The starting design is an 83-residue helical minibinder aimed at a DUF2334 domain-containing protein from Gammaproteobacteria.

Target: MKSLLSIHDLMPDTLKRVQDICRRLEALSVPADKVYLLVVPGLAWRPAQIQALHALQNQGYRLAGHGWYHHIHKKTSLKHYLHSAFISRNVAEHLSLSQAEITDMIARNNEWFDEQNLRVPELYVPPAWAMGKMTPAQLQTLPFQYYEYSSGLLHAPTGAFKALPLTGYEADRLWRVPVLWSWNQINVRWLAKSTPLRISIHPYDFDYHLKSSITEHIKLTDEFVDCAQVFG

Starting binder: SDEELIELAKYLLLFLLTNVDIDDDNPKDKAFVDSFAAAVKEAINDDDVEAVVEAVESNISLFFSRNGVSASEFRELFDEFKQ

Computed backbone of the complex, before any changes:
Amino acid sequence: MKSLLSIHDLMPDTLKRVQDICRRLEALSVPADKVYLLVVPGLAWRPAQIQALHALQNQGYRLAGHGWYHHIHKKTSLKHYLHSAFISRNVAEHLSLSQAEITDMIARNNEWFDEQNLRVPELYVPPAWAMGKMTPAQLQTLPFQYYEYSSGLLHAPTGAFKALPLTGYEADRLWRVPVLWSWNQINVRWLAKSTPLRISIHPYDFDYHLKSSITEHIKLTDEFVDCAQVFG
Amino acid sequence: SDEELIELAKYLLLFLLTNVDIDDDNPKDKAFVDSFAAAVKEAINDDDVEAVVEAVESNISLFFSRNGVSASEFRELFDEFKQ
């Protein structure tokens, strides 16, 4: 099985957790240059934390763009859904924005890396994998090469799209365990036969109920791939 | 086809994970989680794609109905989510 591996939600307050995960991945013989670290720029980054991003990049890890503010994930967005027991219509940072606002945010995200003297990333992943009001043609005008959706990966210069199975491990609540387990079983068991699996790790996943599945799925991987290798 | 059914099940599970906050202390919600877990686990262990999709769809639809979301409201919200 081939896998595209990412660590989501790299923020000032999650940096130590992400560094710990990188050490675990190294111990599992995962090549650093096959690991994407999804950075959220619009937060209060201290100079020492920016230096830590440089150190990760110098070790071979690939930084990627991940929104601007990132209201974390939909769980936090659902807290704004007061007096309704169960459904929020928003949650992803892009879904509340116009096309022009999304364009400006993605461009600003890319510029931030250059401003920090970091290597500019090839990959952008919208928060919650929700791109919003953008077309592939509009993404071609922006500086990233690859865009990740809930369903897969877009190569913007050519417009090529690859549907890729996805796993998740954010089982911080007991109710999430059977739902995420079922999701992972479908993706790994039935969909990751001839296409790379996306292994999506969040900063606290090794503290949660599905942490053993992370190691299991990494050990099932024969080759870790980058975005270019997904397209061949 | 099995591919279309699997895709539907994936989107229903993703929708649940990203748009719903289940209260572990609410007896109704806890009963839903237990029922969902049992039905889907059995269907996956049987390697029965149609059974998995039915278990996911019917349990999620029942959960939303119990929380006052009609089938048409659910479909409208779900279709908006898939974009």

The binder's first two helices lie along a tryptophan-rich target helix running from Leu174 to Leu191. The loop between them meets the target's Arg173 and Trp175, while the third helix reaches Trp190 and Phe86. All structures and binding outcomes here are computed, with no experiment behind them. Each trial modifies the current lead, and its swaps carry forward only if predicted binding improves.

## Trial 1: F36V

The binder's Phe36, in helix 2, rests against the target's Pro178 and Val179. Introduced into the starting design, F36V produces a large predicted loss in binding. No reliable bound arrangement emerges, perhaps because valine is too short to fill the ring's space.

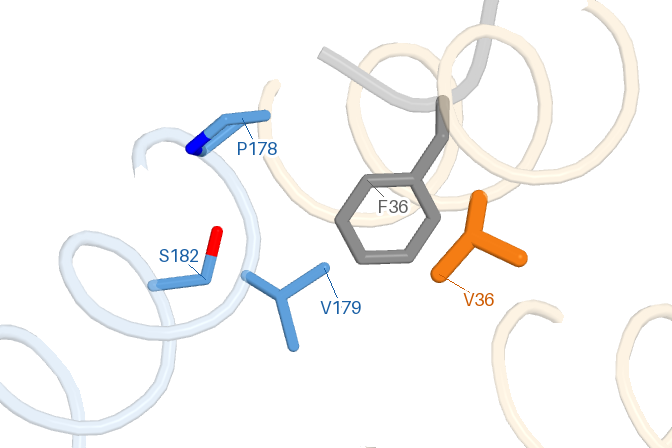
F36V beside Pro178, Val179 and Ser182, with the old side chain gray, the new one orange and the target blue. Here and below, any dashes link polar atoms that lie close in one sampled model; the description keeps to bonds found in a majority of the models.

## Trial 2: K10Q, L13I and D48S

In helix 1, Lys10 lies against the target's Trp183, Ile186 and Leu191, and Leu13 against Ser182 and Trp183. Asp48, in a loop, grazes Trp190. With K10Q, L13I and D48S together, predicted binding improves, and this becomes the current lead.

The binder shifts. Gln10 keeps Trp183 and Ile186 and hydrogen-bonds to Asn187, Ile13 keeps Trp183, and Ser48 has no lasting partner. A neutral amide may suit this largely hydrophobic patch better than a charge, but the three swaps' contributions cannot be separated.

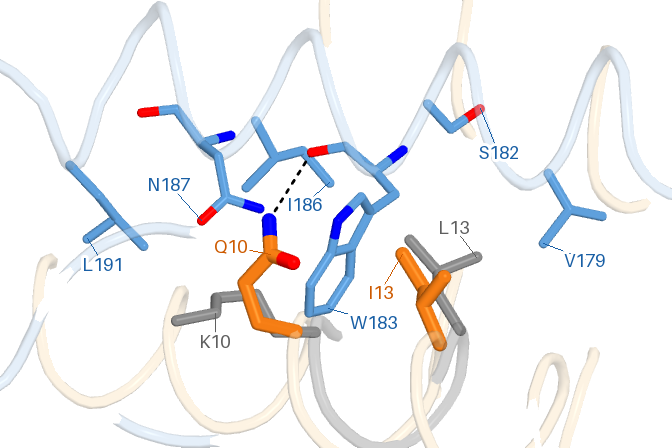
K10Q and L13I near Ser182, Trp183, Ile186 and Asn187.

## Trial 3: D23Y, D24E and E80K

The binder's Asp23 brushes the target's Arg173, while Asp24 salt-bridges that arginine and hydrogen-bonds to the Trp175 backbone. Glu80, in helix 4, makes no steady contact. Judged against the current lead, the D23Y, D24E and E80K variant's predicted hold is far looser. It has no dependable placement. Glutamate's extra carbon could upset the loop's polar contacts, though either other swap might be responsible.

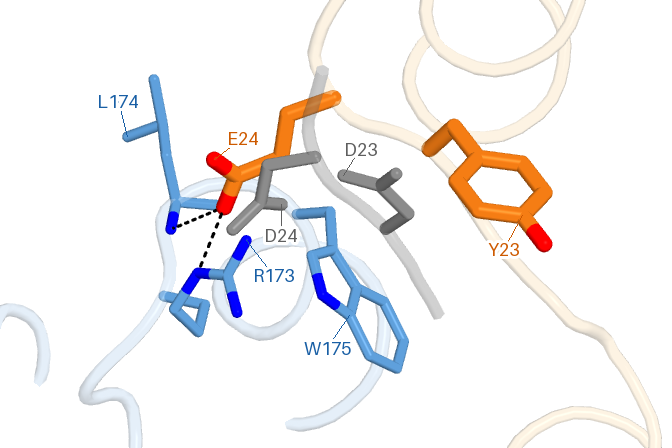
D23Y and D24E beside Arg173, Leu174 and Trp175.

## Trial 4: L14F

Leu14, in helix 1, touches the target's Ser150 and Trp183. L14F improves predicted affinity and joins the current lead. Phenylalanine keeps both partners, although the binder's Asp21 loses Ser88. The broader ring probably covers the tryptophan better.

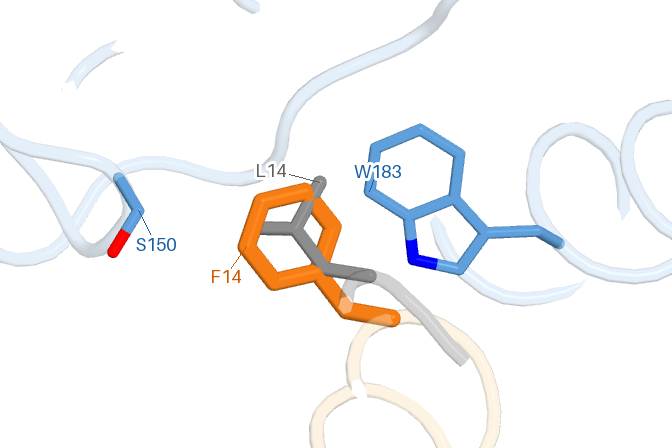
L14F beside Ser150 and Trp183.

## Trial 5: S48M

The binder's Ser48 now just skims the target's Trp190. S48M produces a large loss in computed binding, leaving no trustworthy pose. So faint a contact does not explain this; the loop may simply prefer a small polar residue.

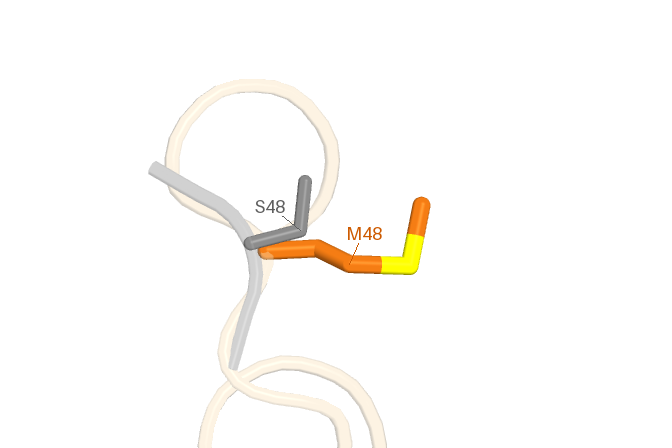
S48M, with no target residue near enough to draw.

## Trial 6: V33L

Val33, in helix 2, sits against the target's Trp175 and Pro178. With V33L, predicted binding deteriorates sharply. Leucine retains both partners, but the binder's Ile22 and Asp24 lose hydrogen bonds to Arg173 and Trp175, respectively. The added bulk may nudge that loop out of position.

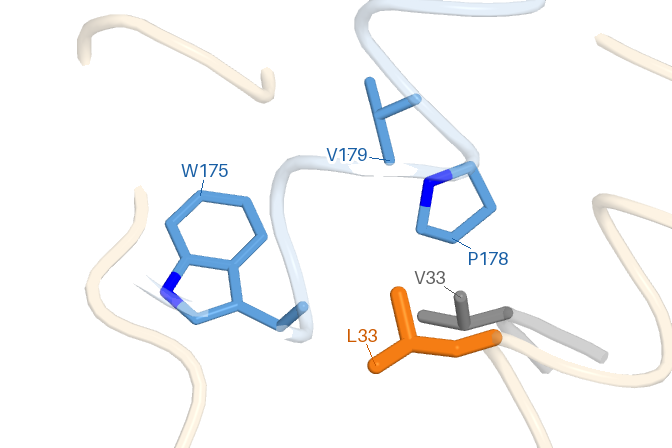
V33L beside Trp175, Pro178 and Val179.

## Trial 7: D24I

Besides its salt bridge to the target's Arg173, Asp24 now hydrogen-bonds to the backbone of Leu174 and Trp175. The D24I variant's modelled hold is much looser than the current lead's. Isoleucine only grazes Trp175. It can neither pair with a charge nor accept hydrogen bonds, which likely accounts for the drop.

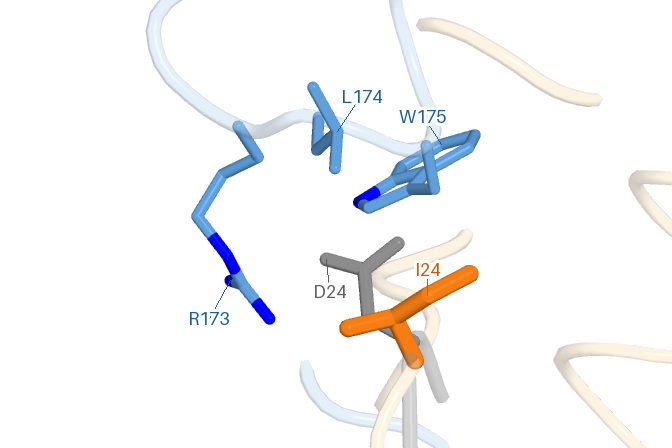
D24I beside Arg173, Leu174 and Trp175.

## Trial 8: I22T

In the same loop, Ile22 leans on the target's Trp175 and bonds to Arg173 through its backbone. I22T greatly weakens predicted affinity. The backbone bond survives, but neither Thr22 nor Asp24 packs against Trp175, suggesting that the tryptophan needs a larger, nonpolar cover.

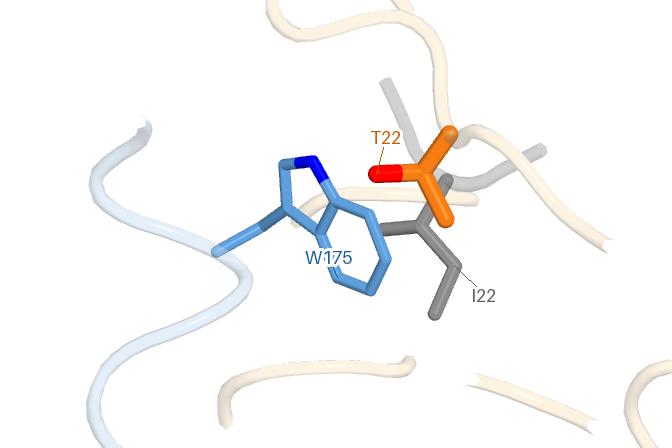
I22T beside Trp175.

## Trial 9: I44V

Ile44, in helix 2, contacts the target's Gln185, Arg189 and Trp190. I44V produces a steep predicted loss in binding. Valine keeps only Arg189, so the missing carbon apparently provides the reach to the other two.

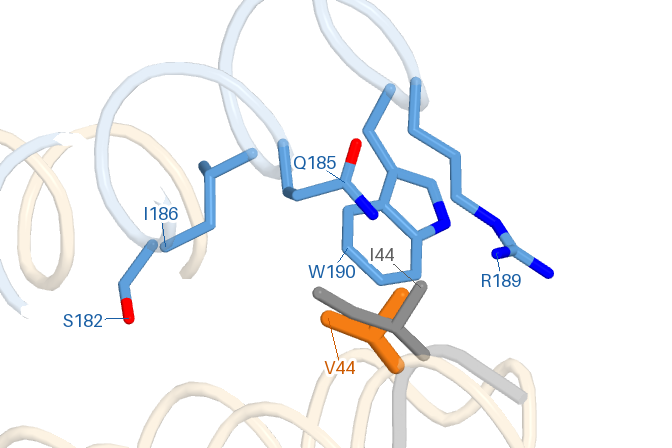
I44V near Gln185, Ile186, Arg189 and Trp190.

## Trial 10: A37D

Ala37, also in helix 2, touches the target's Pro178. With A37D, predicted binding holds about steady, and the swap is not kept. Aspartate still meets the proline, and its charge can presumably face solvent.

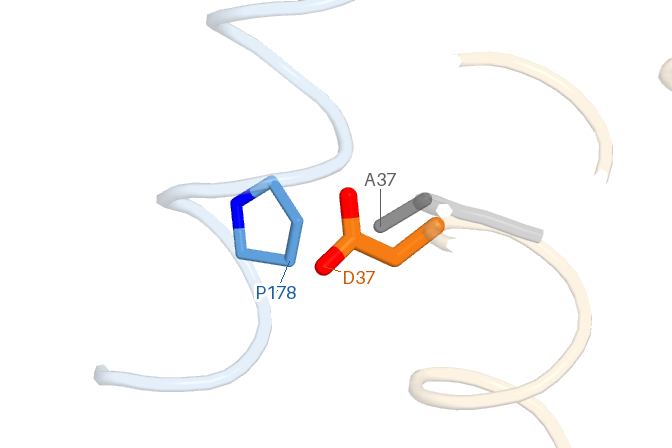
A37D beside Pro178.

## Trial 11: N19D

Asn19, ending helix 1, lightly touches the target's Arg89. Against the current lead, the N19D variant's predicted grip is far looser. Aspartate forms no salt bridge with that arginine and instead brushes Phe86 and Ile87, while the binder's Ile22 loses its bond to Arg173 and Ile6 leaves Trp190. A charge may be unwelcome beside those hydrophobic target residues.

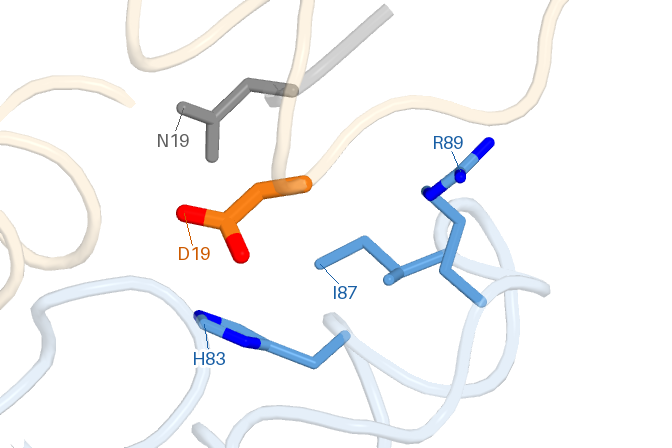
N19D near His83, Ile87 and Arg89.

## Trial 12: V49P

Val49, at the start of helix 3, rests on the target's Trp190. V49P improves predicted affinity and enters the current lead. Proline keeps that contact, the binder's Ile44 gains Ile186, and Gln10 trades packing against Trp183 for hydrogen bonds to it. Proline often suits a helix's first turn, and may steady this one against the tryptophan.

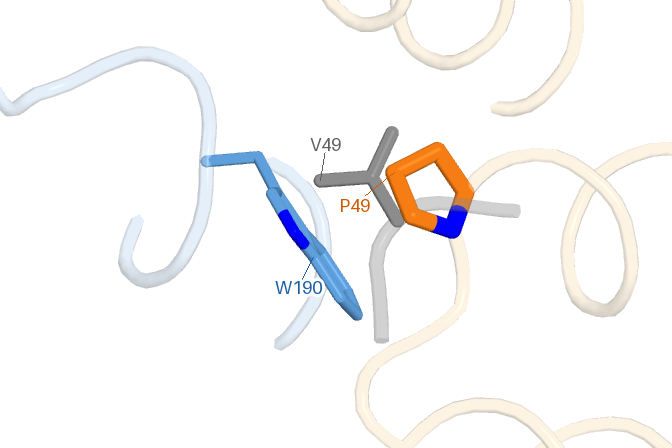
V49P beside Trp190.

## Trial 13: K41A

Lys41, in helix 2, lies against the target's Trp181. K41A produces a large loss in predicted binding. Alanine scarcely reaches the ring, and farther off the binder's Asp24 lets go of Leu174. Lysine's long hydrocarbon stem probably provides useful cover for Trp181.

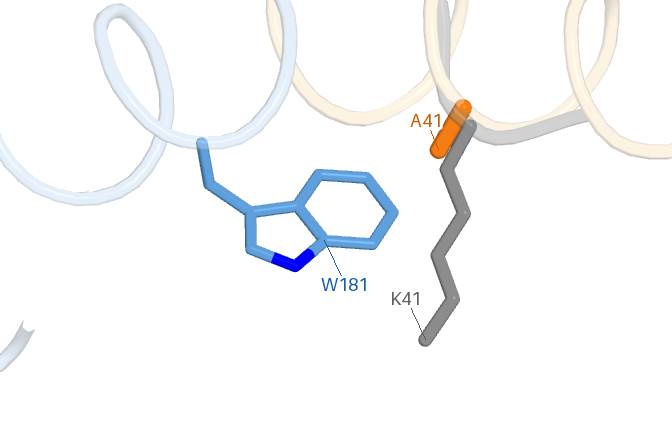
K41A beside Trp181.

## Trial 14: F36H, S48Y and V69T

The binder's Phe36 contacts the target's Val179, Ser48 grazes Trp190, and Val69, in a loop, touches Phe86. With F36H, S48Y and V69T, computed binding deteriorates badly, and no credible complex forms. Two hydrophobic contact residues turn more polar and position 48 again grows bulky, so any of the three could be at fault.

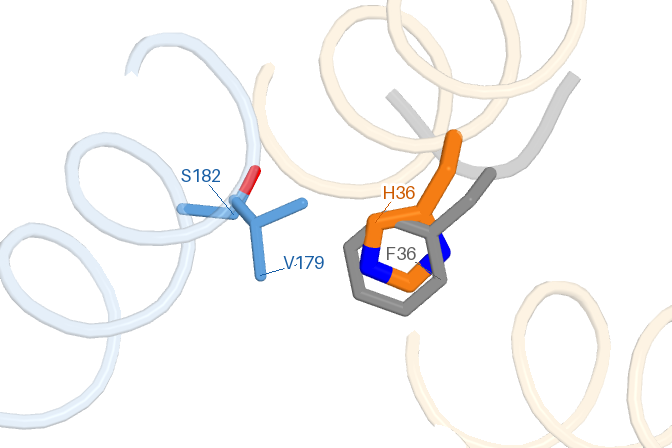
F36H near Val179 and Ser182, with the variant laid onto the earlier design's pose.

## Trial 15: V20M

Val20, just after helix 1, sits against the target's Phe86. The V20M variant's predicted hold is much looser. Methionine leaves Phe86 and merely skims Trp175, and the binder's Gln10 switches its hydrogen bonding from Trp183 to Asn187. Compact valine seems to fit where a long, flexible chain does not.

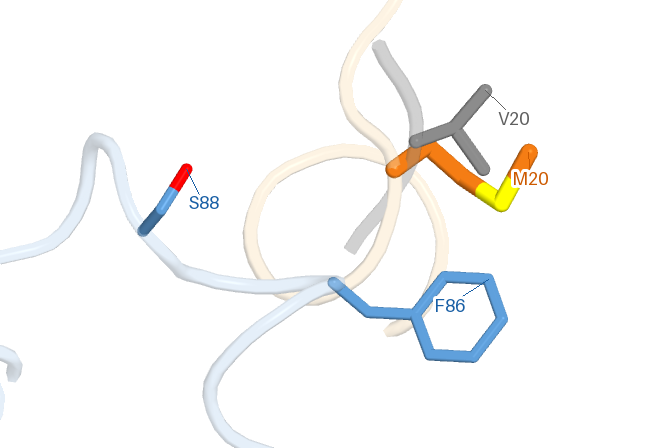
V20M near Phe86 and Ser88.

## Trial 16: F64Y

Phe64, in helix 3, packs against the target's Phe86 and Ile87. F64Y severely weakens predicted affinity. Tyrosine finds no stable contact, the binder shifts, and its Phe14 loses Ser150. The added hydroxyl is probably hard to accommodate in this nonpolar spot.

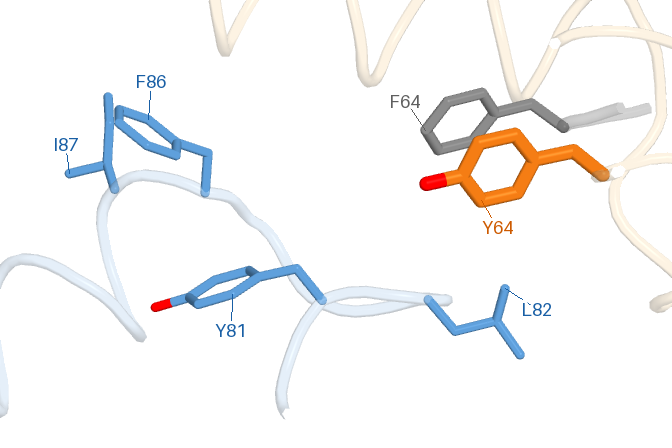
F64Y near Tyr81, Leu82, Phe86 and Ile87.

## The final design

The best design comes from trial 12 and carries K10Q, L13I, L14F, D48S and V49P. Its interface is modelled with confidence, and it is predicted to bind far better than the start.

Final binder: SDEELIELAQYLIFFLLTNVDIDDDNPKDKAFVDSFAAAVKEAINDDSPEAVVEAVESNISLFFSRNGVSASEFRELFDEFKQ

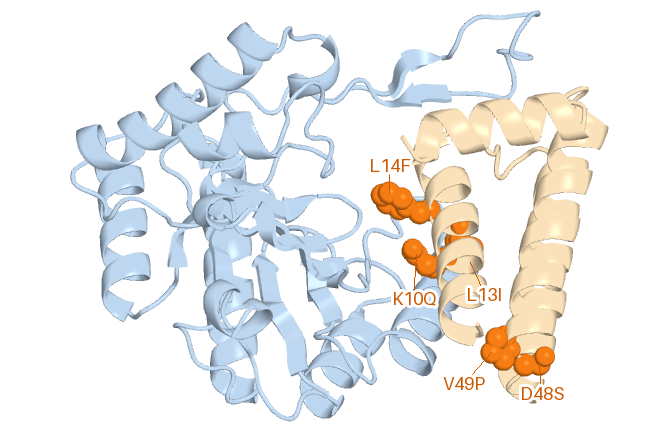
The final complex, with the target pale blue, the binder pale orange and the changed side chains as orange spheres.

## What this target wants

The predictions favor closely fitted cover for the target's tryptophans. On the binder, that means aromatic Phe14 at Trp183, Ile22 and Val33 at Trp175, long Lys41 at Trp181, and Ile44 and Pro49 at Trp190. Gln10 and Ile13 also meet Trp183, though they were only tested together with Ser48. Phe36 covers Val179, while compact Val20 and nonpolar Phe64 suit the Phe86 patch.

The models also favor Asp24, which engages Arg173 and the neighboring backbone. Asp47 pairs with Arg189 at the other end, but was never varied. Position 37 tolerates aspartate without predicted benefit.

The predictions argue against shortening 36, 41 or 44, enlarging 20, 33 or 48, adding polarity at 22 or 64, placing a negative charge at 19, or removing the one at 24. Even a single carbon or hydroxyl can matter greatly to the modelled fit.